Client: A tryptophan in a loop rich in aromatic rings stands out at this site on a pyridoxamine 5'-phosphate oxidase family protein from Chitinophagaceae.

The target sequence is: MIESLSDQEIMNVVSNSVIGRLGCHADATTYVVPISFAYDSGYIYARSFEGMKVKMMRQNPEVCFQVDEMQSMADWKSVIMWGTFEELEKKADREMGLKILLSRILPNVSSETVKFTPEWPFASENLSEIEGIVFRIRIREMSGRMEKPNADLFKNW

My starting minibinder, 93 residues long, is: GGKGEEEARVRELFRKLLGLVKRLAKVRPEDGFISDEEREVQAQIQAVLAQLREVAPDSAKVQLYAKVVEFFVLLPDKDALLWAEETIKSYLS

Folding the sequences together gives this model.
Amino acid sequence: MIESLSDQEIMNVVSNSVIGRLGCHADATTYVVPISFAYDSGYIYARSFEGMKVKMMRQNPEVCFQVDEMQSMADWKSVIMWGTFEELEKKADREMGLKILLSRILPNVSSETVKFTPEWPFASENLSEIEGIVFRIRIREMSGRMEKPNADLFKNW
Amino acid sequence: GGKGEEEARVRELFRKLLGLVKRLAKVRPEDGFISDEEREVQAQIQAVLAQLREVAPDSAKVQLYAKVVEFFVLLPDKDALLWAEETIKSYLS
């Protein structure tokens, strides 16, 4: 059964995911690539090397971003987002974006990380030395769909 | 004794893993397409991760770091490999 996601379900999918698909276009060319990300307060944050996607987004900042949770062909959630690319160039802005990205990783392993190291598993004292283009997408609109399994009985047997 | 030898072996394996992750970053294309060379490097990475799990089965720290590295190397995103590198460097620092 295919249904629309509620706003809370959309936020759960986006907040619990670490990889999505970035869609961009420029000069009659459409380009879609996977990229790891974190969501925070209406923004998708990411870090990328120089490349086709950054070149295209600098030329045309209107983008689409897709995230999903795919358990099976009959058990999935998918969210599409539309928004605007913003490059984070100043040191303080880059560090803010990097902290958000590292916070995404920490929720997946944070209790283990805190128990064995009081610091991040990365060399956190040098955030400004982490390479790459740090950017965010200002999200304008989100839409989500899902399919629930009709027969959950196999899981309980 | 035994813990010092275990830690030395673990550090050797993480240094090998770092070299393989850096090699994977060189061969993996931006679009997430998987080449034969990438498959070969991935197989070597998985072998080192398996050795880490066997060498220090009771070390929660080793198992956590190996799990975090495995997570990032399996993502199709080339840029995620920098997080794997940072995780390994953090263990070795």

How do they fit together?

Consultant: All the structures and effects on binding here come from computation, with nothing measured. The binder's Glu30, Asp77 and Asp79 make polar contacts in a region that includes the target's Tyr31, Ser36, Ser48 and Lys53. Its third and fourth helices cover more hydrophobic ground, including the target's Leu101, Ile105, Phe116 and Phe122.

Client: What happens if the binder takes Glu30 to Thr, Asp31 to Trp, Ala60 to Phe and Asp77 to Lys?

Consultant: That mutant is predicted to be severely damaging. Originally, Glu30 forms a salt bridge with the target's Lys53 and Asp77 hydrogen-bonds to the target's Ser36, while Asp31 and Ala60 only graze the surface. Losing those polar bonds could explain it, but the mutant has no reliable bound model to check.

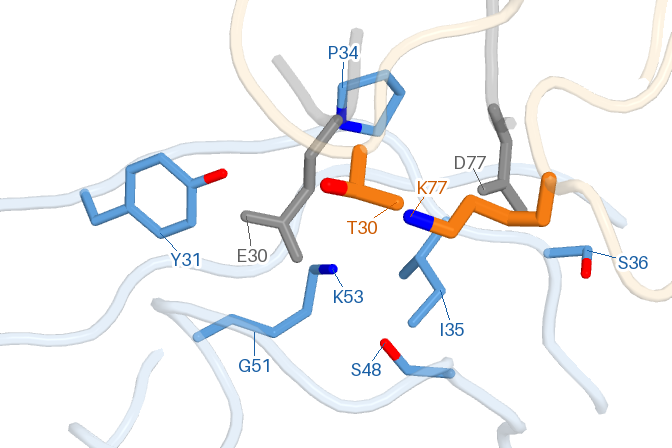
Asp77 to Lys and Glu30 to Thr, with old side chains gray, new ones orange, and target residues including Tyr31, Ser36 and Lys53 blue. Throughout, dashed lines are the polar contacts of just the one model drawn; only those that persist from model to model count as bonds in the text.

Client: How about Glu30 to Asp with Leu64 to Phe?

Consultant: It ranks lower than the starting design. Asp shortens the acid that reaches the target's Lys53, and Phe enlarges a third-helix residue resting on the target's Val109. The mutant's placement is uncertain, and neither substitution can be blamed alone.

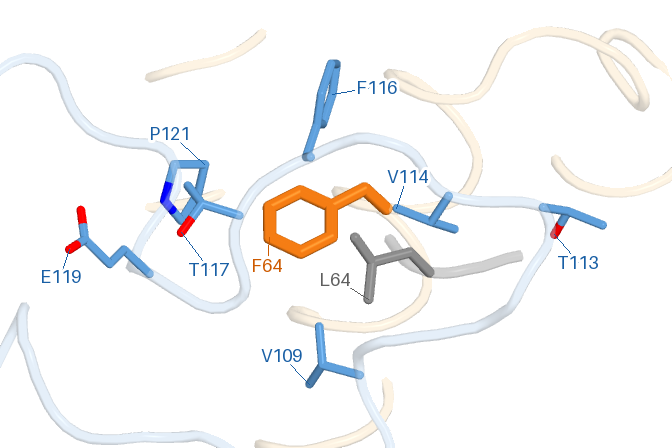
Leu64 to Phe beside the target's Val109, Val114 and Phe116.

Client: And Tyr65 to Asn, Asp79 to Tyr, Trp83 to Val and Thr87 to Ala?

Consultant: This is predicted to bind far more weakly. In the start, Tyr65 meets the target's Pro121, Thr87 its Phe122, and Trp83 its Arg47, Leu101, Leu102 and Phe122, while Asp79 pairs with its Lys53. No trustworthy pose emerges, but removing a charge and so much hydrophobic surface is a plausible cause.

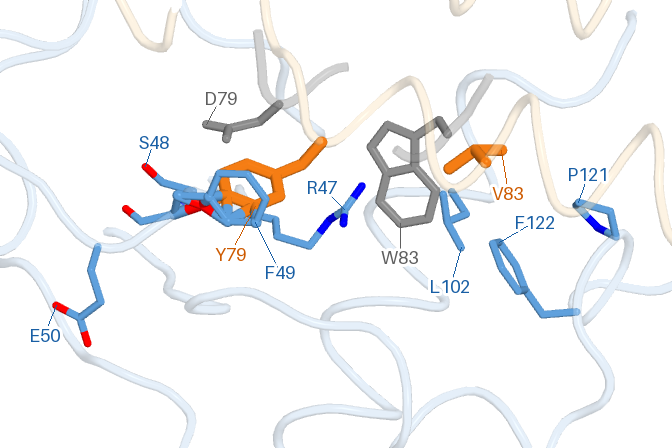
Asp79 to Tyr and Trp83 to Val near the target's Arg47, Ser48, Phe49 and Phe122.

Client: What about Glu30 to Gln and Asp31 to Glu?

Consultant: The pair underperforms the start in silico. Gln keeps the length of this loop residue but cannot form a salt bridge with the target's Lys53. Charge may therefore matter, although position 31 changes too and the new contacts cannot be assigned with confidence.

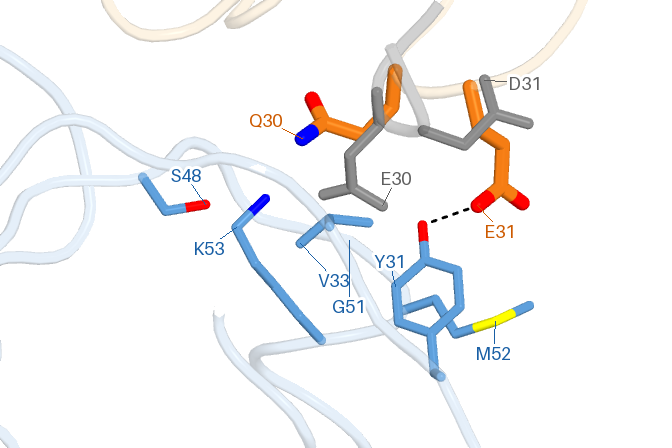
Glu30 to Gln and Asp31 to Glu with the target's Tyr31, Met52 and Lys53.

Client: Suppose Lys61 to Arg accompanies Leu64 to Phe.

Consultant: That is predicted to be beneficial, and it becomes the current lead. Where Leu64 touches the target's Val109, Phe64 lies against its Val114, Phe116 and Trp120, the loop tryptophan you noticed. Arg61 gives up the lysine's contact with the target's Phe116. Elsewhere, Ala25 gains the target's Phe49, and Glu30 engages its Lys53 more fully. An aromatic ring among aromatics is the likelier explanation, though the substitutions come together.

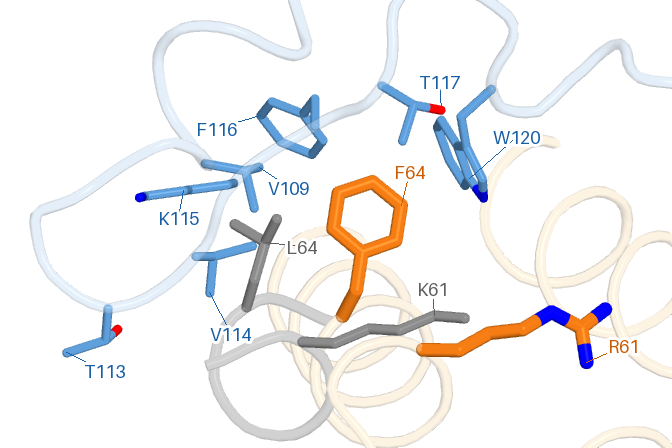
Leu64 to Phe and Lys61 to Arg by the target's Val114, Phe116 and Trp120.

Client: From there, what do Phe64 to Tyr and Trp83 to Leu do?

Consultant: They are predicted to be deleterious. Tyr64 still reaches the target's Val114 and Trp120 but leaves its Phe116. In the fourth helix, Trp83 spans the target's Arg47, Leu98, Leu101 and Phe122, whereas Leu83 meets only its Leu102. Leucine probably underfills that space, and the added hydroxyl at position 64 may also cost something.

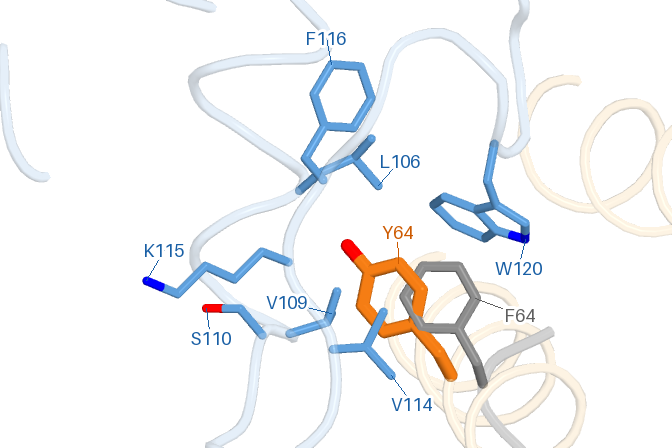
Phe64 to Tyr among the target's Val109, Ser110, Val114, Phe116 and Trp120.

Client: And Glu86 to Asp by itself?

Consultant: It outperforms the current lead in silico and is carried forward. Glu86, in the fourth helix, rests against the target's Ile130. Asp86 instead forms a salt bridge with the target's Arg47 and touches its Phe122. The charge is unchanged, so the shorter side chain seems to position the carboxylate better.

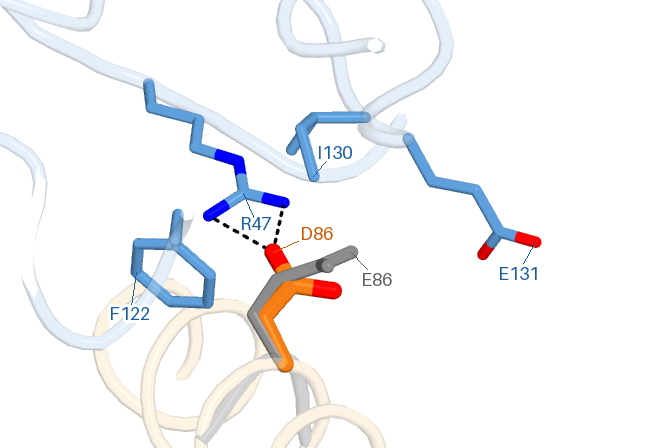
Glu86 to Asp with the target's Arg47, Phe122 and Ile130.

Client: What about Glu30 to Asp with Phe64 to Leu?

Consultant: Weaker binding is predicted. Glu30 hydrogen-bonds to the target's Tyr31 and the backbone of its Met52 and Lys53, besides making the salt bridge. Asp30 merely brushes the target's Tyr31 and Val33. Leu64 keeps the target's Phe116 but loses its Thr113 and Trp120, so either substitution could contribute.

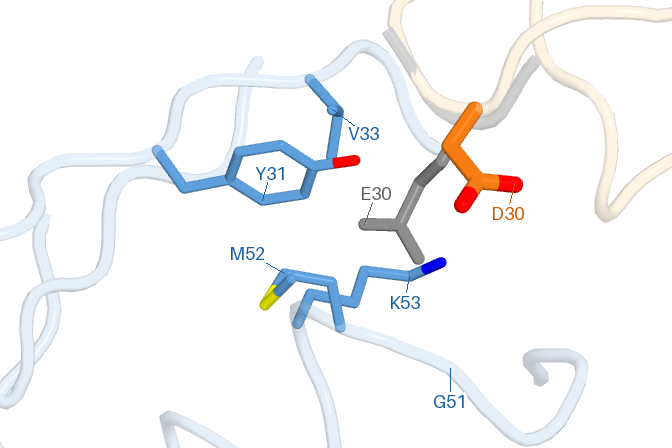
Glu30 to Asp near the target's Tyr31, Val33, Met52 and Lys53.

Client: How do Glu30 to Asp, Asp31 to Glu, Asp79 to Glu and Leu82 to Ala fare together?

Consultant: They rank far below the current lead. Position 30 again loses its polar bonds, and position 31 stays peripheral. Glu79 preserves the aspartate's bonds to the target's Ser48, Phe49 backbone and Lys53. Ala82 retains the target's Phe49 but no longer reaches its Arg47 or Ser48. The contacts suggest that positions 30 and 82 are responsible.

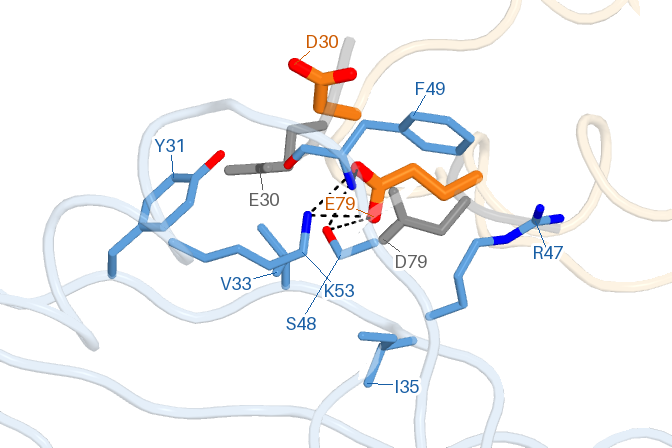
Asp79 to Glu and Glu30 to Asp with the target's Tyr31, Ser48, Phe49 and Lys53.

Client: What does Glu30 to Asp do alone?

Consultant: It is predicted to be damaging. The hydrogen bonds and salt bridge around the target's Tyr31, Met52 and Lys53 give way to glancing contact, and Phe64 also loses the target's Thr113. With the substitution isolated, the inference is firmer: this acid needs the reach of glutamate's extra methylene.

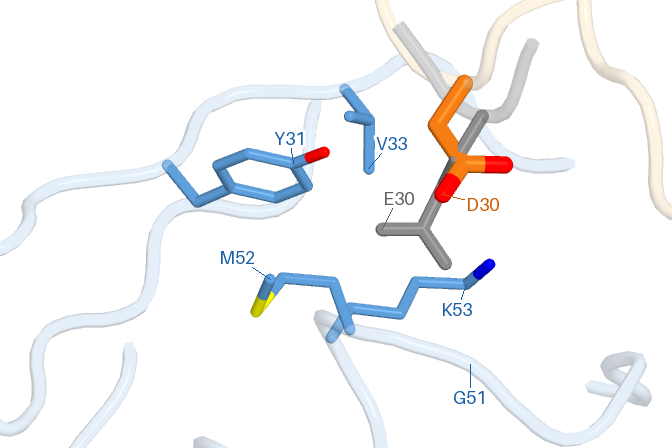
Glu30 to Asp beside the target's Tyr31, Gly51, Met52 and Lys53.

Client: Consider Tyr65 to Ala, Asp79 to Asn, Leu82 to Thr and Glu85 to Leu.

Consultant: That mutant underperforms by a wide margin in silico. Ala65 loses the tyrosine's contact with the target's Trp120 and Pro121. Asn79 keeps the hydrogen bonds but not the salt bridge to the target's Lys53, and Thr82 lets go of its Ser48. Leu85 removes a negative charge near the target's Glu131, but any relief is apparently outweighed.

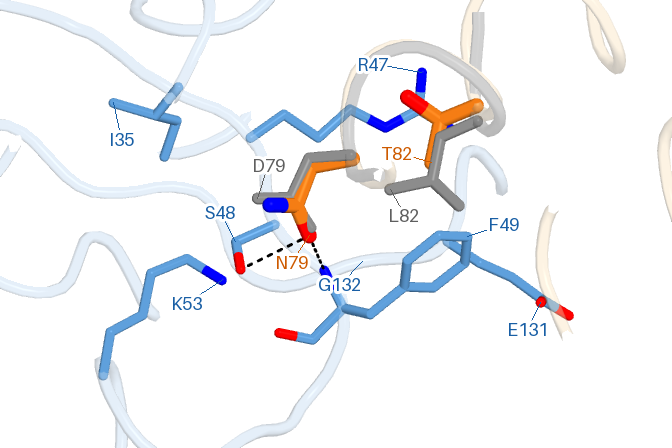
Asp79 to Asn and Leu82 to Thr by the target's Arg47, Ser48, Phe49 and Lys53.

Client: And Lys26 to Glu, Glu30 to Asp, Phe64 to Leu and Tyr65 to Phe?

Consultant: This ranks lower than the current lead. Position 26 has no lasting contact either way, and Asp30 again forfeits the polar network. Leu64 only skims the target's Val114, while Phe65 keeps its Pro121, so neither now rests on the target's Trp120. Since Asp30 is unfavorable alone, the cost of the others is unclear.

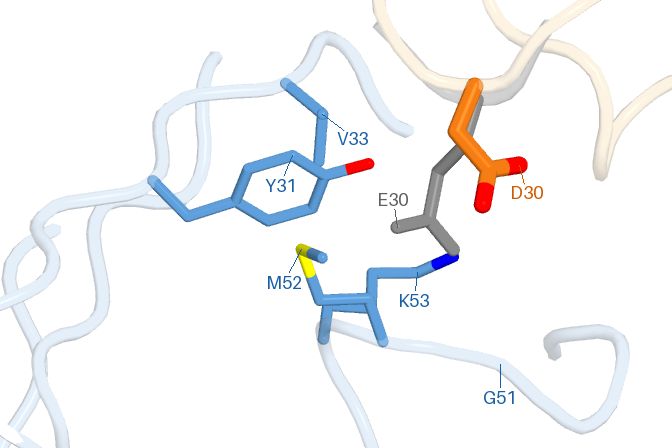
Glu30 to Asp with the target's Tyr31, Val33 and Met52.

Client: What of Val10 to Ala, Gly19 to Ala, Pro29 to Ser and Tyr65 to His?

Consultant: The set is predicted to be advantageous, and all four enter the current lead. Tyr65 lies against the target's Trp120 and Pro121, whereas His65 leaves the proline and adds a hydrogen bond to the tryptophan it still touches. That bond may explain the gain. Positions 10 and 19 in the first helix and 29 in the loop make no persistent target contact, but could act through the binder's fold.

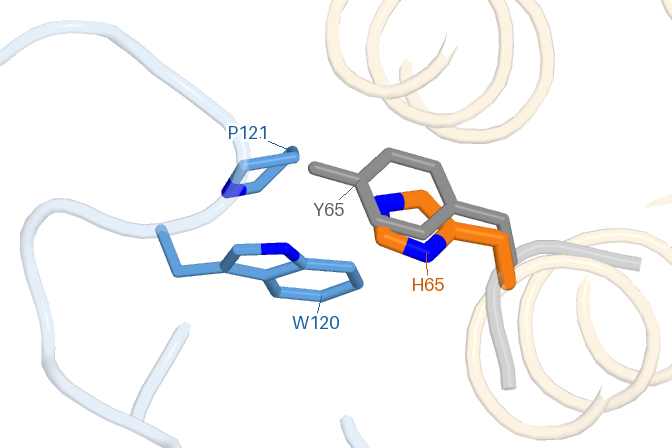
Tyr65 to His beside the target's Trp120 and Pro121.

Client: How does Leu75 to Phe do?

Consultant: It is predicted to bind more weakly. This loop leucine touches the target's Ile19, and Phe adds its Val18 and Ser36. The contacts do not explain the result, and they show that touching more of the target need not help.

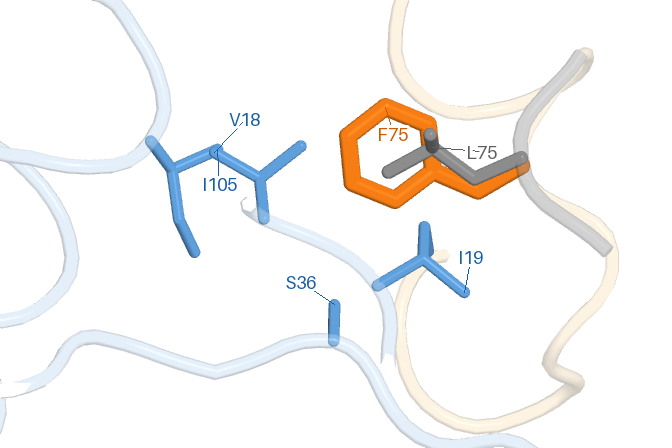
Leu75 to Phe near the target's Val18, Ile19 and Ser36.

Client: What about Arg61 to Lys with Thr87 to Val?

Consultant: The pair is predicted to be neutral, so the current lead stays. Lys61 regains the target's Phe116, and Val87 keeps the threonine's contact with the target's Trp120 while adding its Pro121. Both positions seem to accept these similar side chains, unless opposite effects cancel.

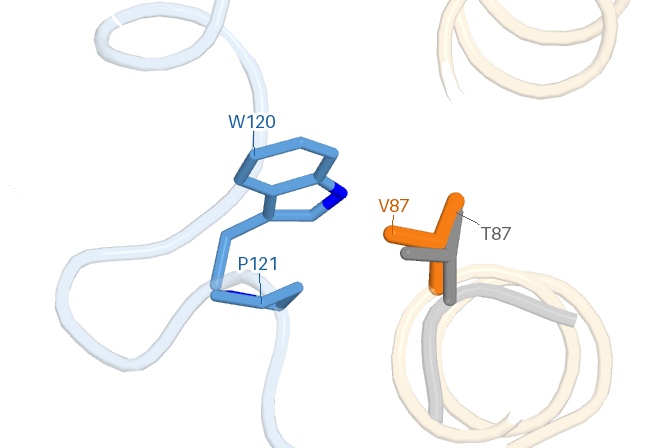
Thr87 to Val against the target's Trp120 and Pro121.

Client: And Leu82 to Ala on its own?

Consultant: It is predicted to be strongly deleterious. From the fourth helix, Leu82 covers the target's Arg47, Ser48 and Phe49, while Ala reaches only the last of these. Ala25 also loses the target's Phe49, and Glu30 loses its hydrogen bonds to the target's backbone. Leucine's bulk probably helps seat the neighboring contacts, and its absence could explain much of the earlier drop involving Ala82.

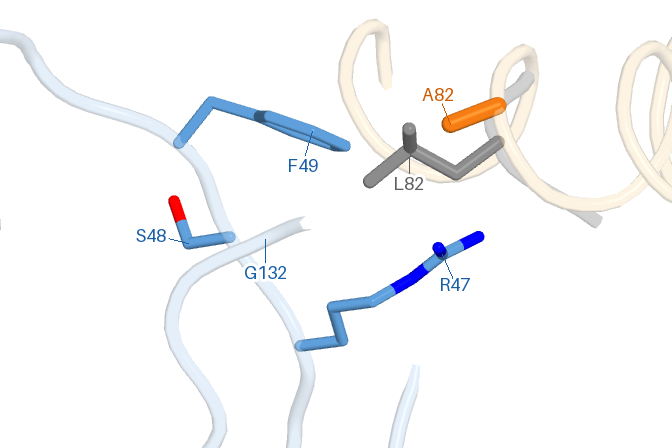
Leu82 to Ala with the target's Arg47, Ser48 and Phe49.

Client: Which design comes out best overall?

Consultant: The one carrying Val10 to Ala, Gly19 to Ala, Pro29 to Ser, Lys61 to Arg, Leu64 to Phe, Tyr65 to His and Glu86 to Asp. It ranks far higher than the start, and its interface is predicted with confidence.

Its sequence is: GGKGEEEARARELFRKLLALVKRLAKVRSEDGFISDEEREVQAQIQAVLAQLREVAPDSARVQFHAKVVEFFVLLPDKDALLWAEDTIKSYLS

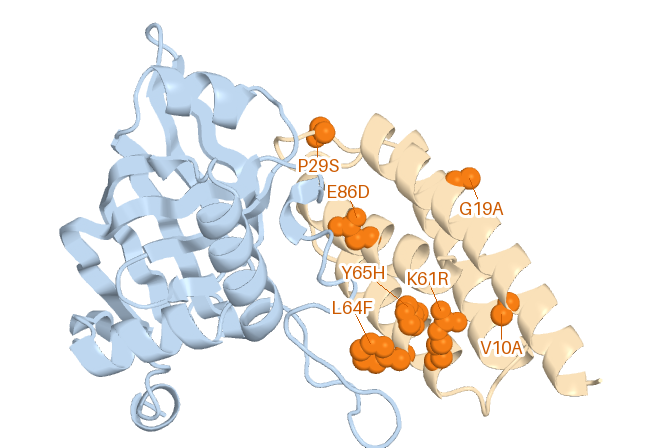
The whole final complex, with the target pale blue, the binder pale orange and side chains that differ from the start as orange spheres.

Client: So what does this target want from a binder?

Consultant: The predictions favor acids of a length suited to each position: Glu30 to reach the target's Tyr31, Met52 and Lys53, and the shorter Asp86 to pair with its Arg47. They also favor the hydrophobic bulk of Leu82 over the target's Arg47 to Phe49 stretch. Single substitutions support all three.

With less certainty, because the evidence comes from combined substitutions, they favor Phe64 and His65 against the target's Trp120 loop, the large ring of Trp83 by its helical leucines, Asp77 at its Ser36, and an acid at binder position 79 facing its Lys53.

They argue against shortening the binder's Glu30, shrinking Leu82 or enlarging Leu75 to Phe, and probably against trimming Trp83 or removing the acids at positions 30, 77 and 79.